Nanobody mutations against a Bacillales response regulatory domain

A small alanine, surrounded by larger side chains on a helix, marks this binding site on a response regulatory domain-containing protein from Bacillales.

Target sequence: MYKVVIADDRSIVREGLHILLQSCGDYTVAGEAADGNEAIAQSLALAPDLLLTDLKMPGTSIIEGARSLKDTYPAMKIIILTAFDESEDIYRAIKAGVDGYLMKDTSPEVILSTIEDVMKGATCFQPKENSYDEPVLRRALL

Starting nanobody: QVQLVESGGGLVQPGRSLRLSCAASGYTLSNALTAWYRQAPGKQRELVASILDNGKPIYADSVKGRFTISRDNGKNTVYLQMNSLKPEDTAVYYCNVVVDNYWGQGTQVTVSS

Modelled complex:
Amino acid sequence: MYKVVIADDRSIVREGLHILLQSCGDYTVAGEAADGNEAIAQSLALAPDLLLTDLKMPGTSIIEGARSLKDTYPAMKIIILTAFDESEDIYRAIKAGVDGYLMKDTSPEVILSTIEDVMKGATCFQPKENSYDEPVLRRALL
Amino acid sequence: QVQLVESGGGLVQPGRSLRLSCAASGYTLSNALTAWYRQAPGKQRELVASILDNGKPIYADSVKGRFTISRDNGKNTVYLQMNSLKPEDTAVYYCNVVVDNYWGQGTQVTVSS
């Protein structure tokens, strides 16, 4: 049973993620956050196995806070779910140690399989096709 | 120049209290997520308490009810009040501005009979 912190500034999104994670039976939501500072602080205090977070929230960007989380808890996994992305965001997320990056319009089945793969140690980045090119992503992963 | 200066550590008997201070210069603590960490010999550094920019405190379970984090914006200082100290609280305690990654040099707390 993995502990998860979910973070998104919209409560309907958090409710949907809660239902999705509970449908699997392998996850328990240990905490919720509505902004970036709260997401970082809750994750530091709760030591979850997974932080599942929006990118565009009020407060500190999770990309900026990810290094601190990984320094404190090297085993913690961080997955970004975003409604919008740009190739610079993907690059910065990879360099910050984020383990997964997906669009929010990704199907629930793919979100769950991505979470499963990340918890097994994979790094999974699935941005929109038009937001990056392969050389940028490959450079960031090396 | 950002400096974080911790003070207030020492040797105390179990059950006693200490108050740690972290005074900042070159950085305004009221704008930031600030934390106290501790590290015992041979162990990983662990979160003790944090205080959000809006003043909300968040604690590790091991210290809830015994420790209190607070901030005095007029003195640009964050405090950790440590009550009912136990031998397992023995560690070097560090002040940290979390996102911008500024650290103090630490203050030793030793709880021993």

Every structure and outcome here is computed, and nothing is measured in a laboratory. Numbering runs sequentially along each chain and follows no antibody scheme. All mutations are in the binder, in its loops CDR1 to CDR3, and each variant is compared with the parent sequence, the best design so far.

Problem: With phenylalanine in place of Leu33, methionine in place of Ile58 and threonine in place of Val99, what would you anticipate?

Solution: A large decline in predicted binding. In the parent sequence, Leu33 rests against target Ile40 and Ala41, Ile58 against target Ala41 and Gln42, and Val99 against target Thr60 and Glu64. The variant has no reliable placement, and with all three loops altered, no single mutation can be blamed.

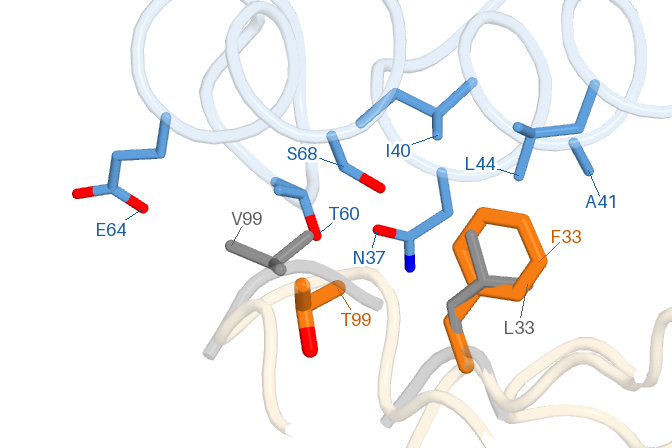
Phenylalanine in place of Leu33 and threonine in place of Val99, with old side chains gray, new ones orange and target residues, including Ile40 and Glu64, blue. The close-ups each come from a single predicted structure, whose polar contacts are dashed; the text goes by what most predictions agree on, which may be fewer bonds.

Problem: What is the verdict on lysine in place of Asp53?

Solution: Highly detrimental, by prediction. Asp53 in CDR2 hydrogen bonds to target Asn37. A longer, positive side chain that cannot accept a hydrogen bond probably fails in that role, and the complex becomes uncertain.

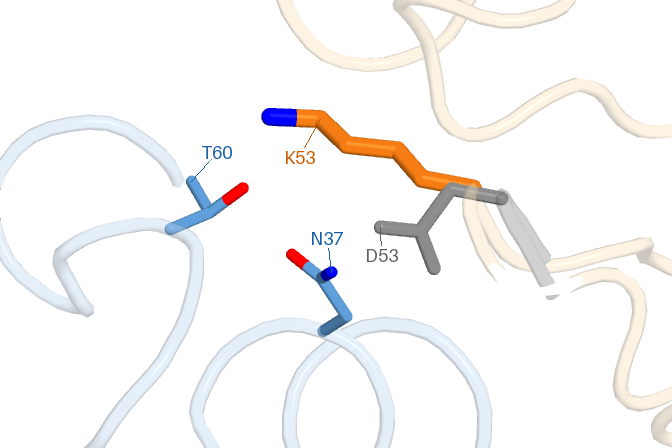
Lysine in place of Asp53, with target Asn37 and Thr60.

Problem: How does valine in place of Tyr59 affect the bound state?

Solution: The modelled bound state is essentially unaltered. Tyr59 in CDR2 only grazes target Ala45 and valine makes no lasting contact, so little seems at stake. The parent sequence stays.

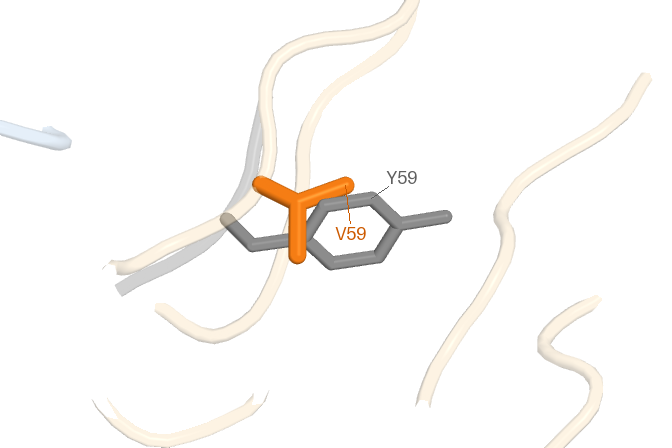
Valine in place of Tyr59, with no target residue near enough to draw.

Problem: Is it true that tyrosine in place of Val98 leaves binding unaffected?

Solution: No, predicted binding drops sharply. Val98 in CDR3 sits against target Leu44 while its backbone hydrogen bonds to target Ser68. The variant finds no convincing fit, perhaps because the ring pushes that backbone away.

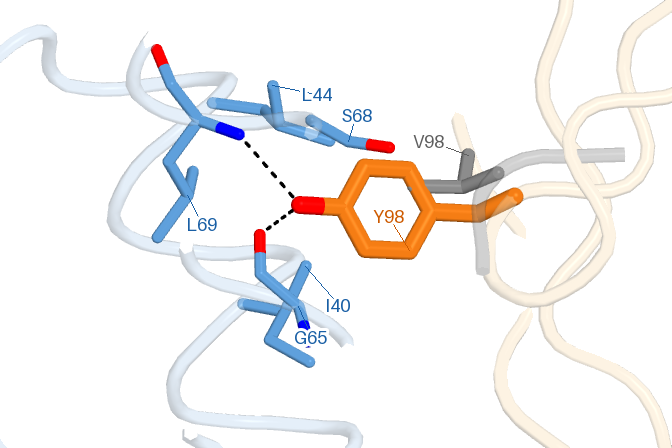
Tyrosine in place of Val98, with target Ile40, Leu44 and Ser68.

Problem: In which direction does phenylalanine in place of Ser50 push binding?

Solution: Steeply downward in the prediction. Ser50 in CDR2 just reaches target Ala41, and with phenylalanine the binder cannot be placed reliably. The gap may be too small for a rigid ring.

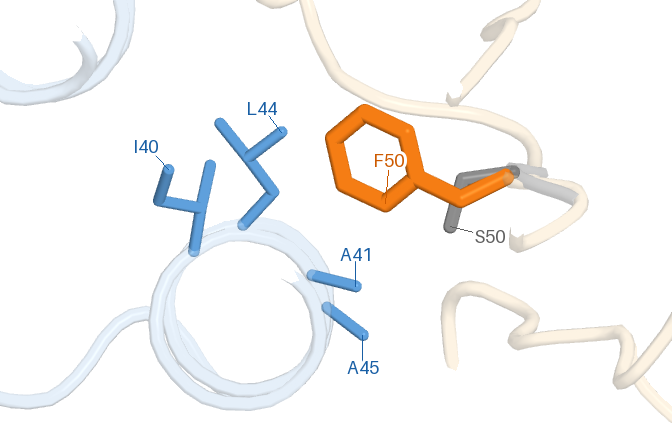
Phenylalanine in place of Ser50, overlaid on the parent pose, with target Ala41 and Leu44.

Problem: Does the variant with arginine in place of Ile58 lose affinity?

Solution: Yes, much predicted affinity is lost. Ile58 in CDR2 covers target Ala41 and Gln42, whereas arginine yields no dependable complex. In this version of the loop, a flexible charged chain apparently cannot replace that packing.

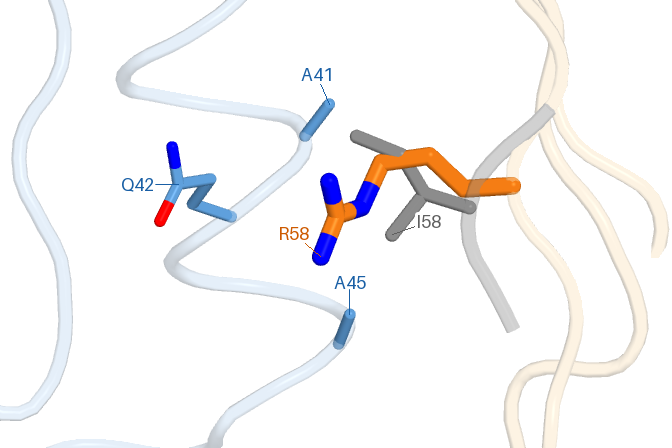
Arginine in place of Ile58, with target Ala41, Gln42 and Ala45.

Problem: What would you anticipate from isoleucine in place of Ser50, proline in place of Leu52 and arginine in place of Ile58?

Solution: An improvement in predicted binding, and all three enter the parent sequence. Ile50 now presses on target Ala41, while Arg58 lies along target Ala41 and Gln42 and forms a salt bridge with Glu38. In exchange, Pro52 only brushes the target where leucine packed against Glu38, binder Lys56 loses its own bridge to Glu38, and binder Leu33 leaves Ala41. Since arginine alone fares badly, its effect seems to depend on its neighbours.

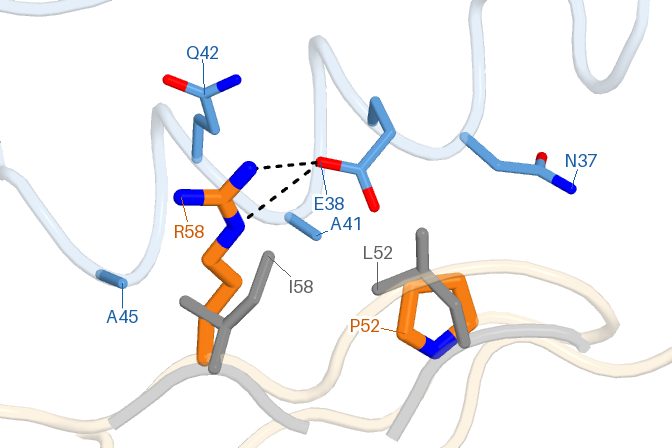
Arginine in place of Ile58 and proline in place of Leu52, with target Glu38, Ala41 and Gln42.

Problem: What is the verdict on aspartate in place of Asn54, glycine in place of Val98 and glutamate in place of Asp100?

Solution: Strongly detrimental in the model, with no trustworthy bound arrangement. Of the three original residues, only Val98 steadily touches the target. Losing its packing against target Leu44 is a plausible cause, though this variant does not isolate it.

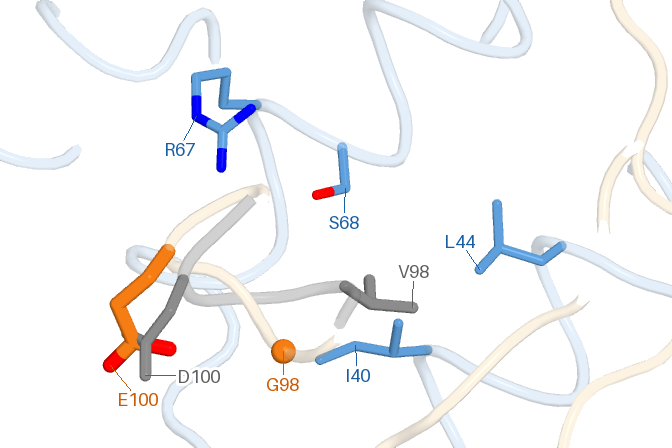
Glycine in place of Val98 and glutamate in place of Asp100, overlaid on the parent pose, with target Leu44, Arg67 and Ser68.

Problem: How would you characterise the impact of valine in place of Leu33?

Solution: The computed bound state is greatly destabilised, and its geometry is left in doubt. Leu33 in CDR1 meets target Ile40. Valine is also hydrophobic, but is probably too short to reach.

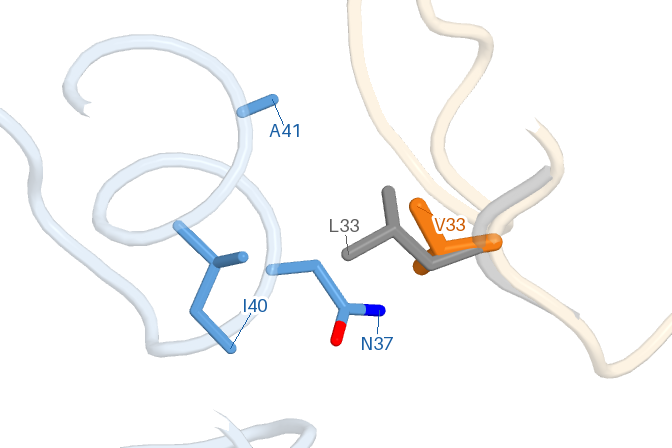
Valine in place of Leu33, overlaid on the parent pose, with target Asn37, Ile40 and Ala41.

Problem: Is binding unaffected by isoleucine in place of Arg58?

Solution: No, it is predicted to fall steeply. Isoleucine cannot keep arginine's salt bridge with target Glu38, and no credible complex emerges. The starting residue apparently no longer suits a loop carrying Ile50 and Pro52.

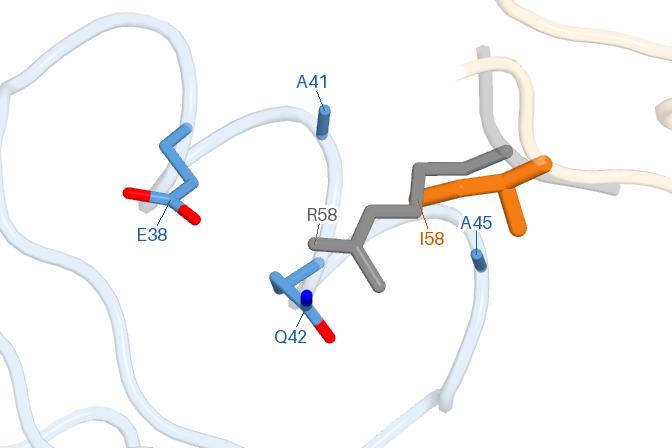
Isoleucine in place of Arg58, with target Glu38, Ala41 and Gln42.

Problem: Which way does tryptophan in place of Asn101 move binding?

Solution: Downward, as modelled. In this parent sequence, Asn101 in CDR3 leans on target Arg67 and hydrogen bonds to it. Tryptophan instead lies against target Ser68 and Asp71, which seems not to repay the lost polar contact.

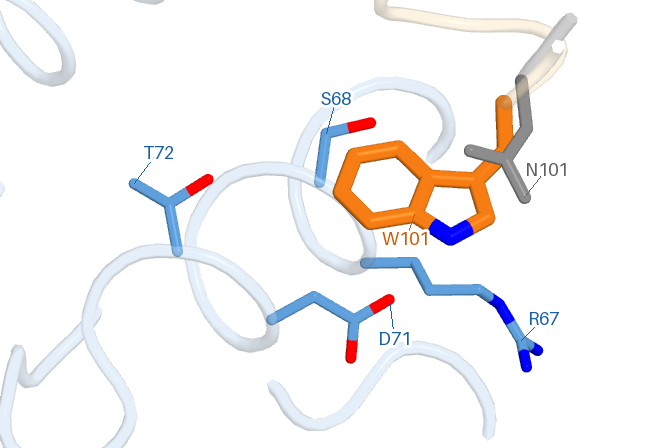
Tryptophan in place of Asn101, with target Arg67, Ser68 and Asp71.

Problem: Does tyrosine in place of Arg58 cost affinity?

Solution: No, predicted affinity rises, and Tyr58 is carried forward. The salt bridge with target Glu38 goes, while packing against Ala41 and Gln42 remains. A flat ring may cover this patch of helix better than a flexible chain does.

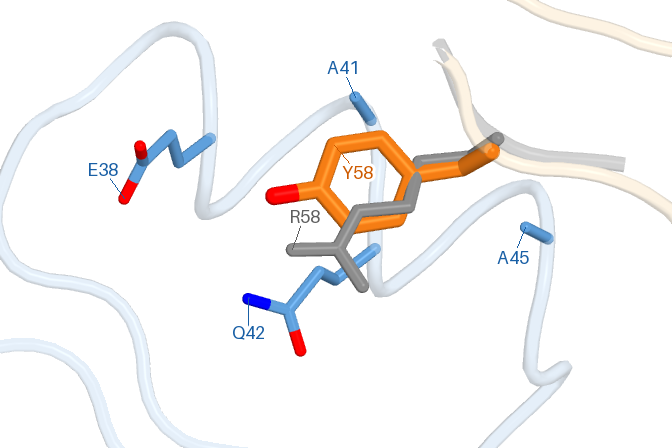
Tyrosine in place of Arg58, with target Glu38, Ala41 and Gln42.

Problem: If you try tyrosine in place of Asp53, phenylalanine in place of Tyr58 and phenylalanine in place of Tyr59, what do you expect?

Solution: A severe predicted decline, with no settled position for the binder. Asp53 bonds to target Asn37, Tyr58 covers target Ala41 and Gln42, and Tyr59 skims target Ala45. The earlier lysine variant makes the loss of Asp53 a suspect, but the missing hydroxyls may also matter.

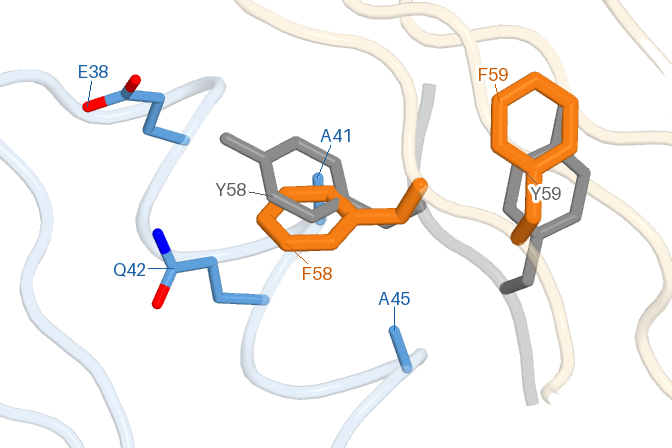
Phenylalanine in place of both Tyr58 and Tyr59, with target Ala41, Gln42 and Ala45.

Problem: And the verdict on leucine in place of Tyr58?

Solution: Very detrimental to predicted binding. Leucine still meets target Ala41 and Gln42 and adds Ala45, but binder Tyr37, in the framework, loses its packing against target Thr72. The binder may shift as a whole, as the local contacts do not explain so large a drop.

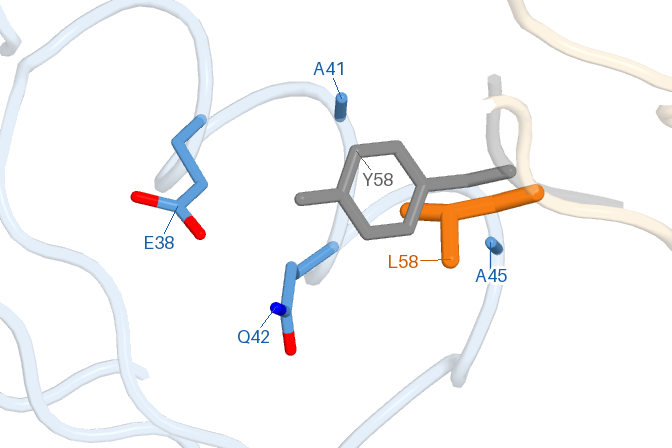
Leucine in place of Tyr58, with target Ala41, Gln42 and Ala45.

Problem: What does leucine in place of Pro52 do to the bound state?

Solution: The modelled bound state is greatly stabilised, and Leu52 returns to the parent sequence. Proline hardly reaches target Asn37 and Ala41, whereas leucine nestles against both and against Glu38. Binder Lys56 also regains its salt bridge with Glu38, suggesting a better seated CDR2.

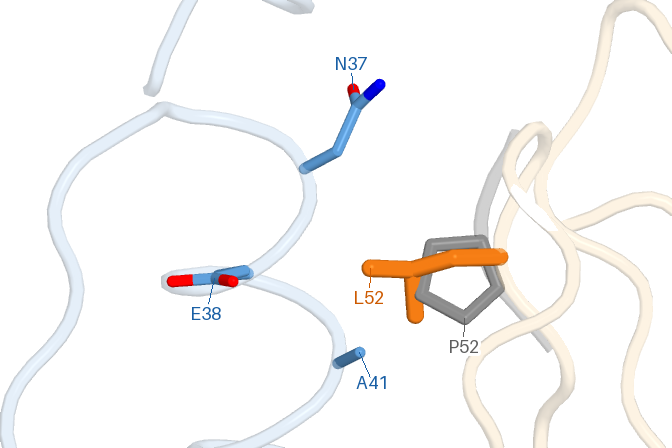
Leucine in place of Pro52, with target Asn37, Glu38 and Ala41.

Problem: Is it true that threonine in place of Ile50, asparagine in place of Asp53 and valine in place of Tyr59 leave binding unchanged?

Solution: No, computed binding drops heavily. Thr50 contacts target Leu44 instead of Ala41, and binder Leu33 moves from target Asn37 to Ala41. Asn53 keeps the hydrogen bond to target Asn37, and position 59 still only grazes target Ala45. This points to the loss of Ile50 without proving it responsible.

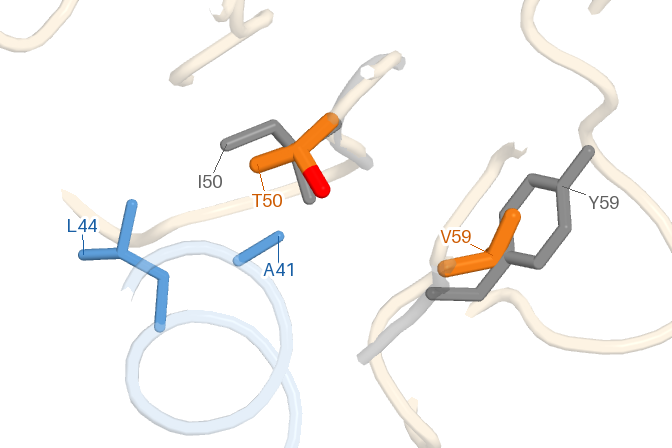
Threonine in place of Ile50 and valine in place of Tyr59, with target Ala41 and Leu44.

The best design overall has isoleucine in place of Ser50 and tyrosine in place of Ile58. Its interface is confidently modelled, and it is predicted to bind far better than the starting nanobody.

Final sequence: QVQLVESGGGLVQPGRSLRLSCAASGYTLSNALTAWYRQAPGKQRELVAIILDNGKPYYADSVKGRFTISRDNGKNTVYLQMNSLKPEDTAVYYCNVVVDNYWGQGTQVTVSS

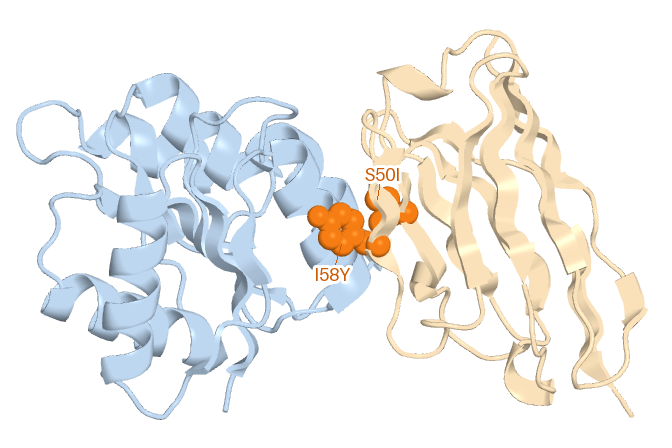
The whole final complex, with the target pale blue, the binder pale orange and the changed side chains, Ile50 and Tyr58, as orange spheres.

The predictions favour a binder that surrounds target Ala41 with aliphatic side chains at 50 and 52 and tyrosine at 58, chosen together because the preference at 58 shifts with its neighbours. At the polar edge, they favour binder Asp53 bonding to target Asn37 and binder Lys56 pairing with target Glu38. Leucine suits position 33 against target Ile40, and compact valine suits 98 against target Leu44. Binder Tyr37, Leu47 and Val99 complete the interface, though none is tested alone. The predictions argue against rings at 50 or 98, proline at 52, lysine at 53, leucine at 58, a shorter side chain at 33 and tryptophan at 101.